Student: A tryptophan on one of the target's strands lies between two of the binder's loops. What surrounds it? The target is an actinomycete protein of the polyketide cyclase / dehydrase and lipid transport family.

Target sequence: MTDQPVQAEILDLGDDRILSAQIEIDAPAEVIFDILIQPRRHAEIDASQSVQYVIEGPERLGSGDAFKVRMKVGVSYWVTNKVLEFEPNRRITWAHLLGNQWTYELTPLSPDRTLVRETNNLRKAGWKASLSPVARKHEAVRRSIAKSLVRLKKLAESEAAG

Starting nanobody: QVQLQESGGGLVQAGGSLRLSCAASRSKYIIFFMNWYRQPPGMQRELVATITIIDMTAYADSVKGRFTISRDRARNTVYLQMNSLKPEDTGVYYCNAIGSGEDDLDDDDYWGQGTQVTVSS

Predicted structure:
């Protein structure tokens, strides 16, 4: 649940298979990116509350890395995510076996201000797209992405002020 | 590792029904997907139905409405209920599982040996 007046901008990209929101964060891109590349910090920003903890993976992600996460969505299970794109301080994408891709894209607006876009992309999942809860609950997922971005903003701005 | 055993295949007349079972060995692995594939005579293996660890399902268009995939978690078994069978449903049906152990960073495929389904006209 987001705190009151701060909200992320939900984006309409004309394709229900691409769910996205963005927010401006008053922090340098490197502060924000450092949070995102630490899998053990994802639970701090995950608005869905499905991410429990990291079972295995590096402290900080790099190109081609994998990390395994305990999940709970009614049932408890684990998934392995693999990093598909890695551009330091600019972009990171990972995916798991359902094929949807999760991307954070950072655009520096100034040394202390960054536009952050979070996207869940089902376009390359093919027929597996229908298996993802993401594909069946577009509005809820857009709101969850937006809420997660607000949490990231608060966390990153606190660390930048530090 | 996971071992899969299919059963329930056979010969049936068009319009009939069969229920396939795929029992997975218990292990320290979690199975994320259980899939049914089929290989019609002289054709490539094709995906028929799938069920995820959280009970999301998907079906090939050719079987939608006629086939139902389900699971019994206690028996670690997945079923394919096939109704209104047609001659074109003839083929070898394979169970496929995708999963991993807690310590593995990679997911692995596991395949059964297949069970023959023959639908006569």

Tutor: That is Trp78, reached by CDR1 and CDR3. The target's strands also offer Tyr77 and the charged Glu56, Lys68 and Lys82, while CDR2 meets helical Leu131. Numbering is sequential along each chain, not an antibody scheme. Every structure and binding effect we discuss is predicted by computation, not measured. Each trial is compared with the reference, the best design so far.

Student: What comes of T52S with D106A?

Tutor: The binder's Thr52, in CDR2, rests on the target's Leu131, and Asp106, in CDR3, forms a salt bridge with Lys82. The pair ranks worse, with no reliable pose. Alanine cannot form that bridge, but neither substitution is isolated.

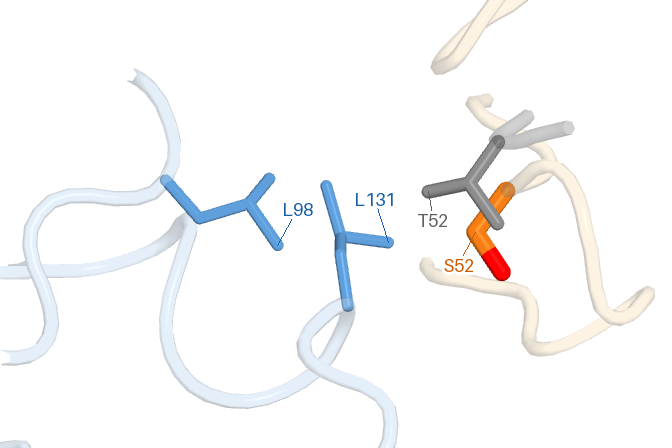
T52S near Leu98 and Leu131, with the old side chain gray, the new one orange and target residues blue. Here and below, any dashes link polar atoms that lie close in one sampled model; only those that persist from model to model count as bonds in the text.

Student: How about I54F?

Tutor: Ile54, in CDR2, touches the target's Tyr77 and Pro133. The modelled interface improves, and this becomes the reference. Phenylalanine keeps both contacts and adds Val73 and Val75 on a target loop, probably because a broad ring covers more of this hydrophobic patch.

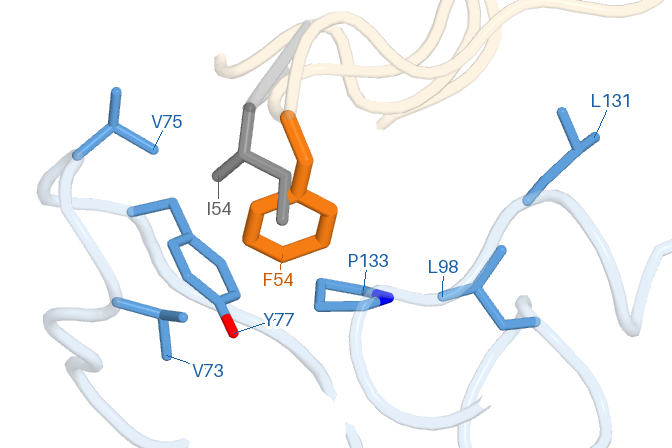
I54F among Val73, Val75, Tyr77 and Pro133.

Student: And F33Y with F54L?

Tutor: Phe33, in CDR1, lies against the target's Leu97, Leu98, Lys128 and Leu131, while Phe54 covers the patch just described. This variant ranks worse. Tyr33 retains only Leu97, and Leu54 only Tyr77. A hydroxyl may be unwelcome among leucines, and leucine may lack the ring's reach.

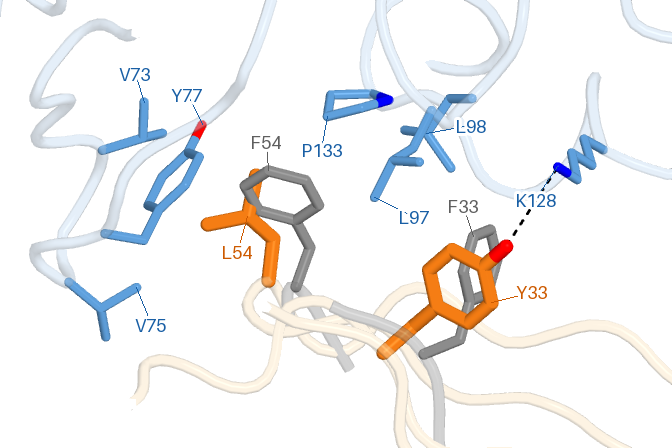
F33Y and F54L with Val73, Val75, Tyr77, Leu97 and Leu98.

Student: What does L105R do?

Tutor: Leu105, in CDR3, sits on the target's Glu56, Ala66 and Thr80, with a backbone hydrogen bond to Thr80. The modelled interface deteriorates sharply, leaving no trustworthy pose. Although Glu56 offers an opposite charge, the spot seems to suit a compact hydrophobic group.

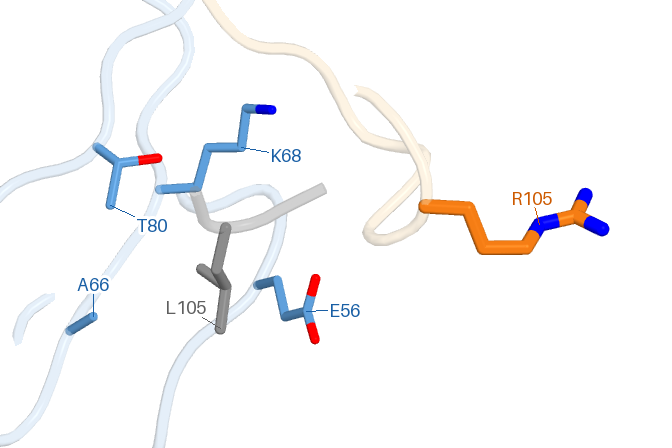
L105R overlaid on the reference pose, near Glu56, Ala66 and Thr80.

Student: What about G101R with D104N?

Tutor: Both CDR3 residues make backbone hydrogen bonds to the target's Lys68. The combination ranks worse. Those bonds survive, but Glu102 loses its backbone bond to Lys68 and Asp106 its salt bridge. The loop may settle differently, through either substitution.

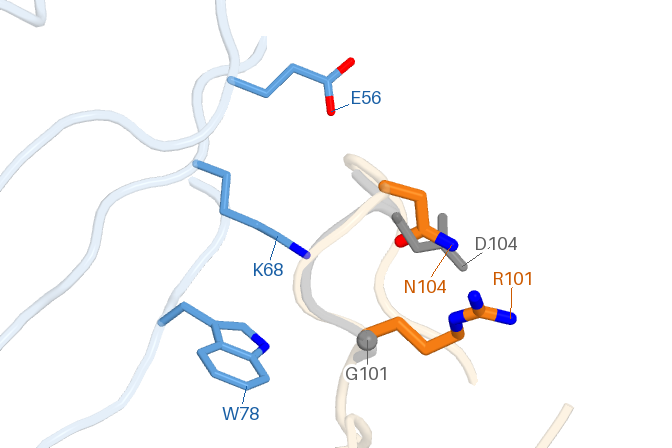
G101R and D104N beside Glu56, Lys68 and Trp78.

Student: And G101S alone?

Tutor: Gly101 holds Lys68 through its backbone. With serine, the design ranks worse. The bond persists and another forms to Trp78, so the contacts don't explain it. Perhaps the loop needs glycine's backbone freedom.

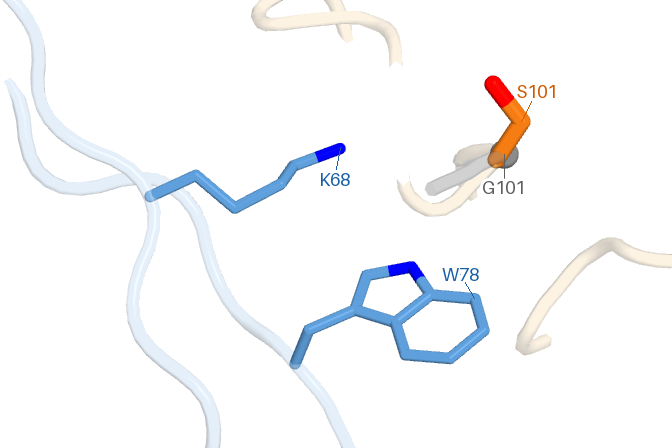
G101S with Lys68 and Trp78.

Student: How do E102H and L105Q fare?

Tutor: Glu102 leans on the target's Ile55 and Trp78 and bonds to Lys68 through its backbone; Leu105 covers Glu56, Ala66 and Thr80. Together they rank far worse, and no dependable pose emerges. Losing leucine could suffice, as with arginine, so histidine's share is unknown.

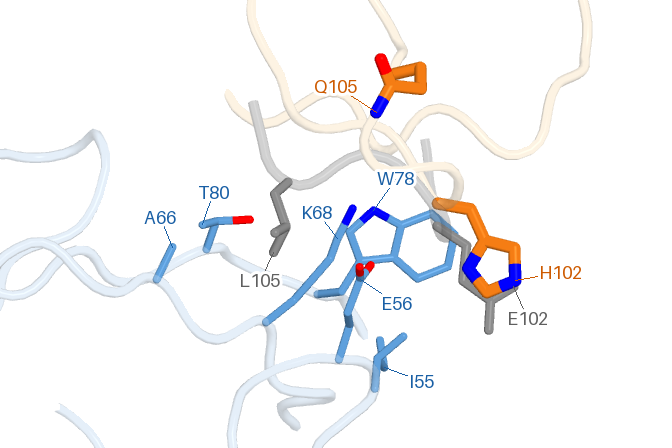
E102H and L105Q overlaid on the reference pose, near Ile55, Glu56, Trp78 and Thr80.

Student: What happens with T52S and D104S?

Tutor: Thr52 touches Leu131, and Asp104's backbone bonds to Lys68. The pair ranks better, and both are carried forward. Ser52 stays on Leu131 and adds a hydrogen bond to its backbone, while Ser104 keeps the Lys68 bond. The new bond may help, but T52S also appeared in the first trial, so credit stays with the pair.

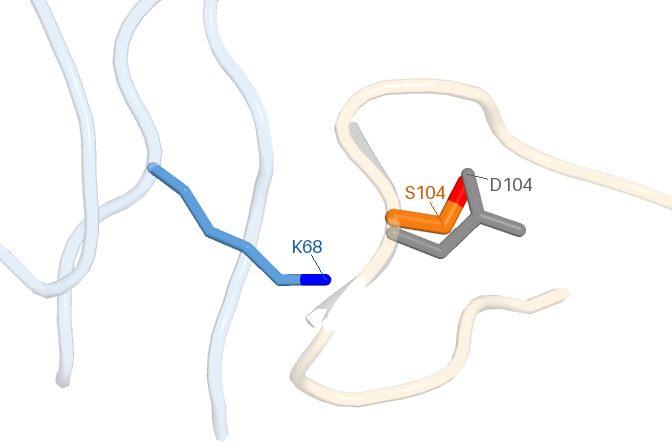
D104S beside Lys68.

Student: What about L105N?

Tutor: Leu105 still covers Glu56, Ala66 and Thr80. Here the modelled interface deteriorates greatly. Asparagine touches only Thr80, without the backbone bond, and the binder's Ser100 loses its hydrogen bond to Lys68. Similar size apparently cannot replace leucine's nonpolar surface, which may steady the whole loop.

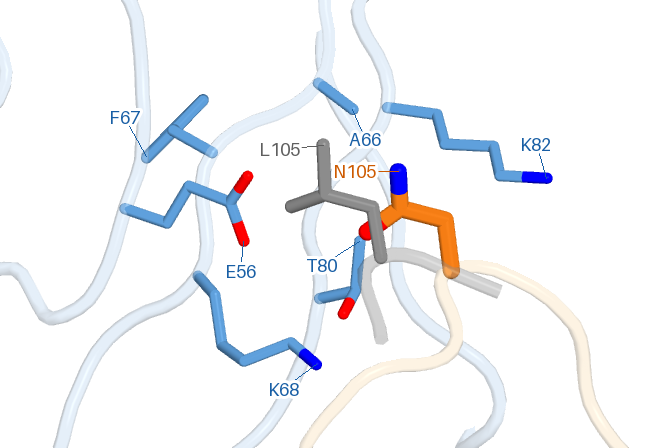
L105N with Glu56, Ala66, Lys68 and Thr80.

Student: And F33Y together with L105Q?

Tutor: Phe33 meets the target's three leucines and Lys128, and Leu105 its strand surface around Thr80. The result ranks far worse, without a credible pose. Both substitutions put polar groups at hydrophobic contacts, a plausible cause, though their shares cannot be separated.

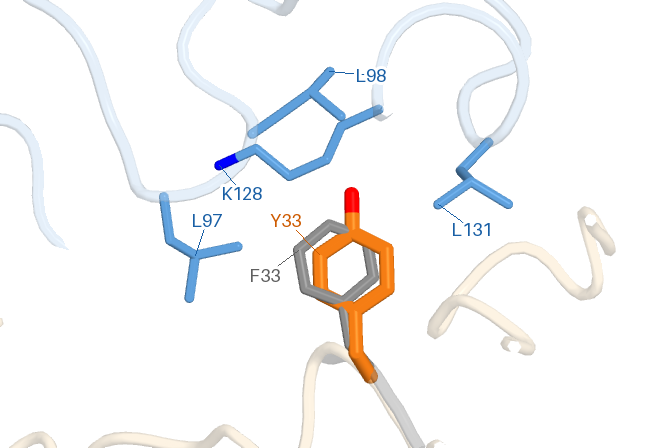
F33Y overlaid on the reference pose, among Leu97, Leu98, Lys128 and Leu131.

Student: How does Y29F with D106N turn out?

Tutor: Tyr29, in CDR1, only grazes Trp78, while Asp106 pairs with Lys82. This design ranks better and becomes the reference. Yet Phe29 makes no lasting target contact, and Asn106 merely brushes Lys82. The contacts don't account for the gain, but the salt bridge appears dispensable here.

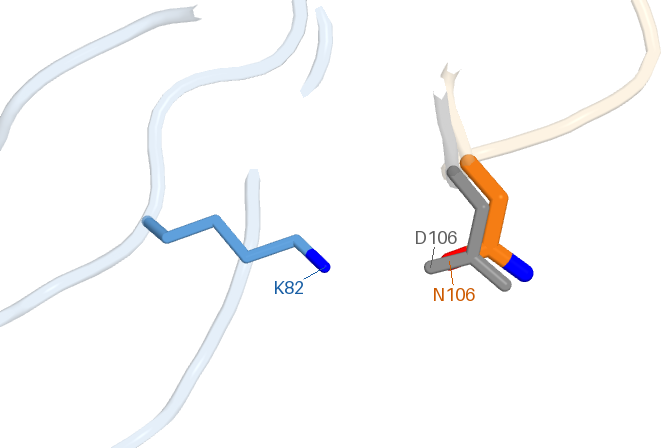
D106N near Lys82.

Student: What of T57W with G101L?

Tutor: Thr57, in CDR2, skims the target's Ser130 and Leu131, and Gly101 bonds to Lys68. The modelled interface deteriorates markedly. Trp57 hardly reaches Leu131 and Arg136. Leu101 keeps the backbone bond, but Leu105 loses contact with Lys68. This fits a preference for glycine, though tryptophan may contribute.

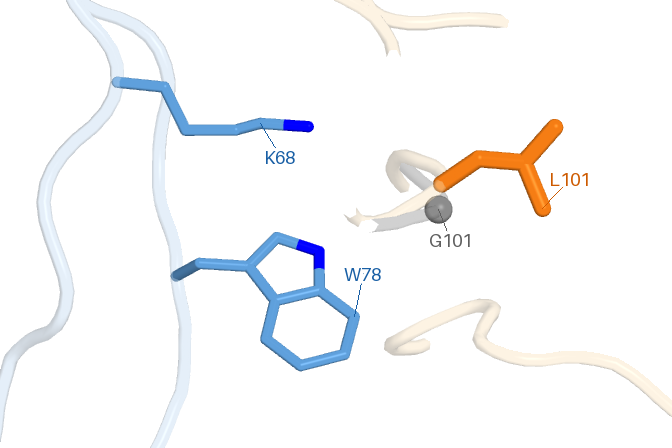
G101L with Lys68 and Trp78.

Student: And F32N with F33L?

Tutor: In CDR1, Phe32 lies on the target's Tyr77, Val79 and Leu97, beside Phe33 on the leucine cluster. The variant ranks worse. Asn32 bonds to Trp78's backbone but gives up Tyr77 and Val79; Leu33 loses Lys128 and Leu131. One hydrogen bond probably cannot repay the packing of two rings.

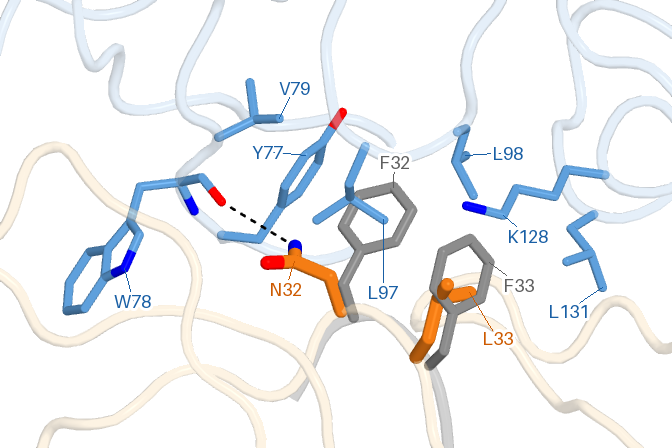
F32N and F33L with Tyr77, Trp78, Val79, Leu97 and Leu131.

Student: What does S52G do?

Tutor: Ser52 touches Leu131 and bonds to its backbone. Glycine ranks far worse. It makes no stable contact, and the binder's Leu47 and Ala58 come away from the target's Trp127, Ala58 from Leu131 too. A small hydroxyl-bearing side chain seems to hold this face against the helix.

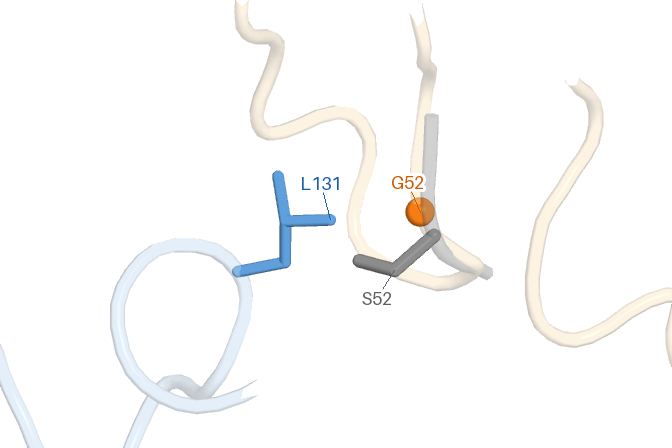
S52G beside Leu131.

Student: How about I30Q with N106D?

Tutor: Ile30, in CDR1, rests on Tyr77 and Trp78, and Asn106 scarcely meets Lys82. The modelled interface improves, making this the reference. Gln30 preserves both contacts and adds a hydrogen bond to Trp78's backbone, while Asp106 restores the salt bridge. Either could be responsible.

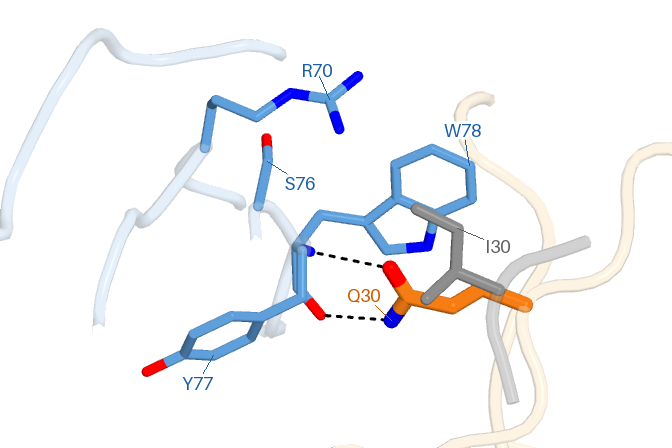
I30Q with Arg70, Ser76, Tyr77 and Trp78.

Student: And T50V with S100F?

Tutor: Thr50, in CDR2, touches Trp127 and Leu131; Ser100, in CDR3, hydrogen-bonds to Lys68 and Trp78. These rank far worse. Val50 keeps threonine's contacts, whereas Phe100 trades the bonds for packing on Trp78, Val79 and Leu97. The lost bonds are the likelier cause, though this is not isolated.

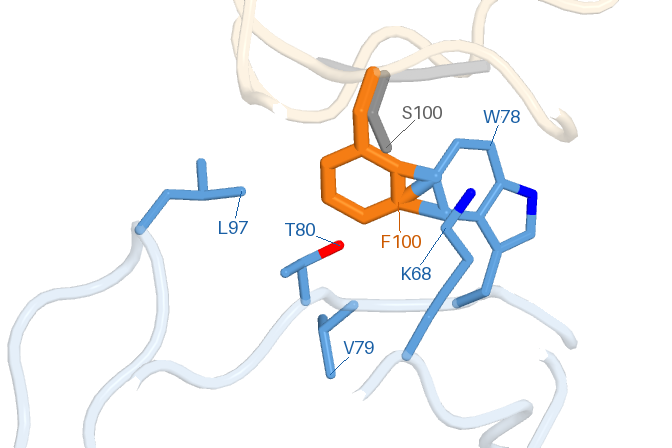
S100F among Lys68, Trp78, Val79 and Leu97.

Student: What about F29T with F33I?

Tutor: Phe29 has no persistent target contact, while Phe33 spans Leu97, Leu98, Lys128 and Leu131. The modelled interface deteriorates. Thr29 stays clear of the target, and Ile33 reaches only Leu97 and Leu98, as leucine did. Phenylalanine's reach probably matters, although position 29 could affect loop shape.

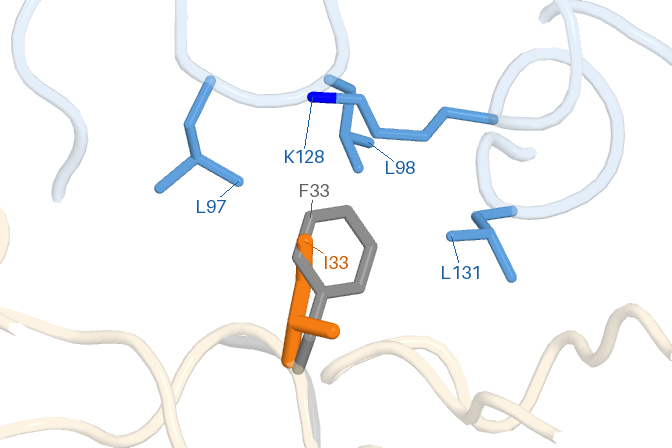
F33I with Leu97, Leu98, Lys128 and Leu131.

Student: Which design comes out best overall?

Tutor: The one carrying Y29F, I30Q, T52S, I54F and D104S. It ranks far better than the start, and its interface is predicted with confidence.

Final sequence: QVQLQESGGGLVQAGGSLRLSCAASRSKFQIFFMNWYRQPPGMQRELVATISIFDMTAYADSVKGRFTISRDRARNTVYLQMNSLKPEDTGVYYCNAIGSGEDSLDDDDYWGQGTQVTVSS

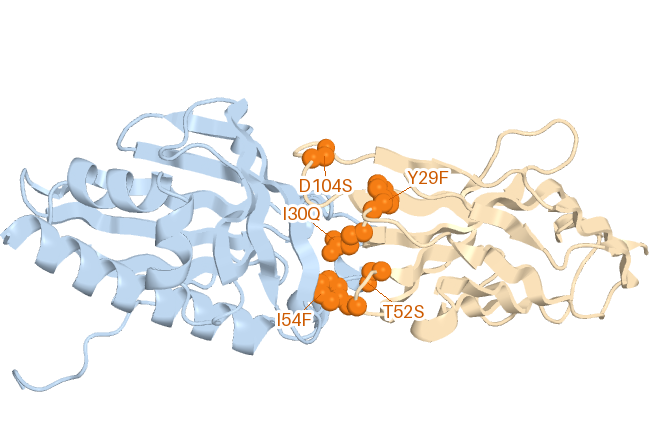
The whole final complex, with the target pale blue, the binder pale orange and side chains that differ from the start as orange spheres.

Student: So what does this target want from a binder?

Tutor: The predictions favor hydrophobic packing supported by small residues that make hydrogen bonds. Single substitutions give the clearest evidence: Phe54 on the target's patch around Val75, Tyr77 and Pro133, Leu105 on the strands around Ala66 and Thr80, Ser52 against Leu131, and glycine at 101 beside Lys68.

Paired substitutions suggest, less firmly, keeping Phe32 and Phe33 around the target's Leu97, Ser100 bonded to Lys68 and Trp78, and Gln30 at Trp78's backbone. Serine suits 104, and the best designs include both aspartate and asparagine at 106, so the Lys82 salt bridge looks optional.

The predictions disfavor polar or charged residues at 105, glycine at 52 and the side chains tried at 101. They also lean against bulk at 100 and against replacing Phe33 with tyrosine or an aliphatic residue.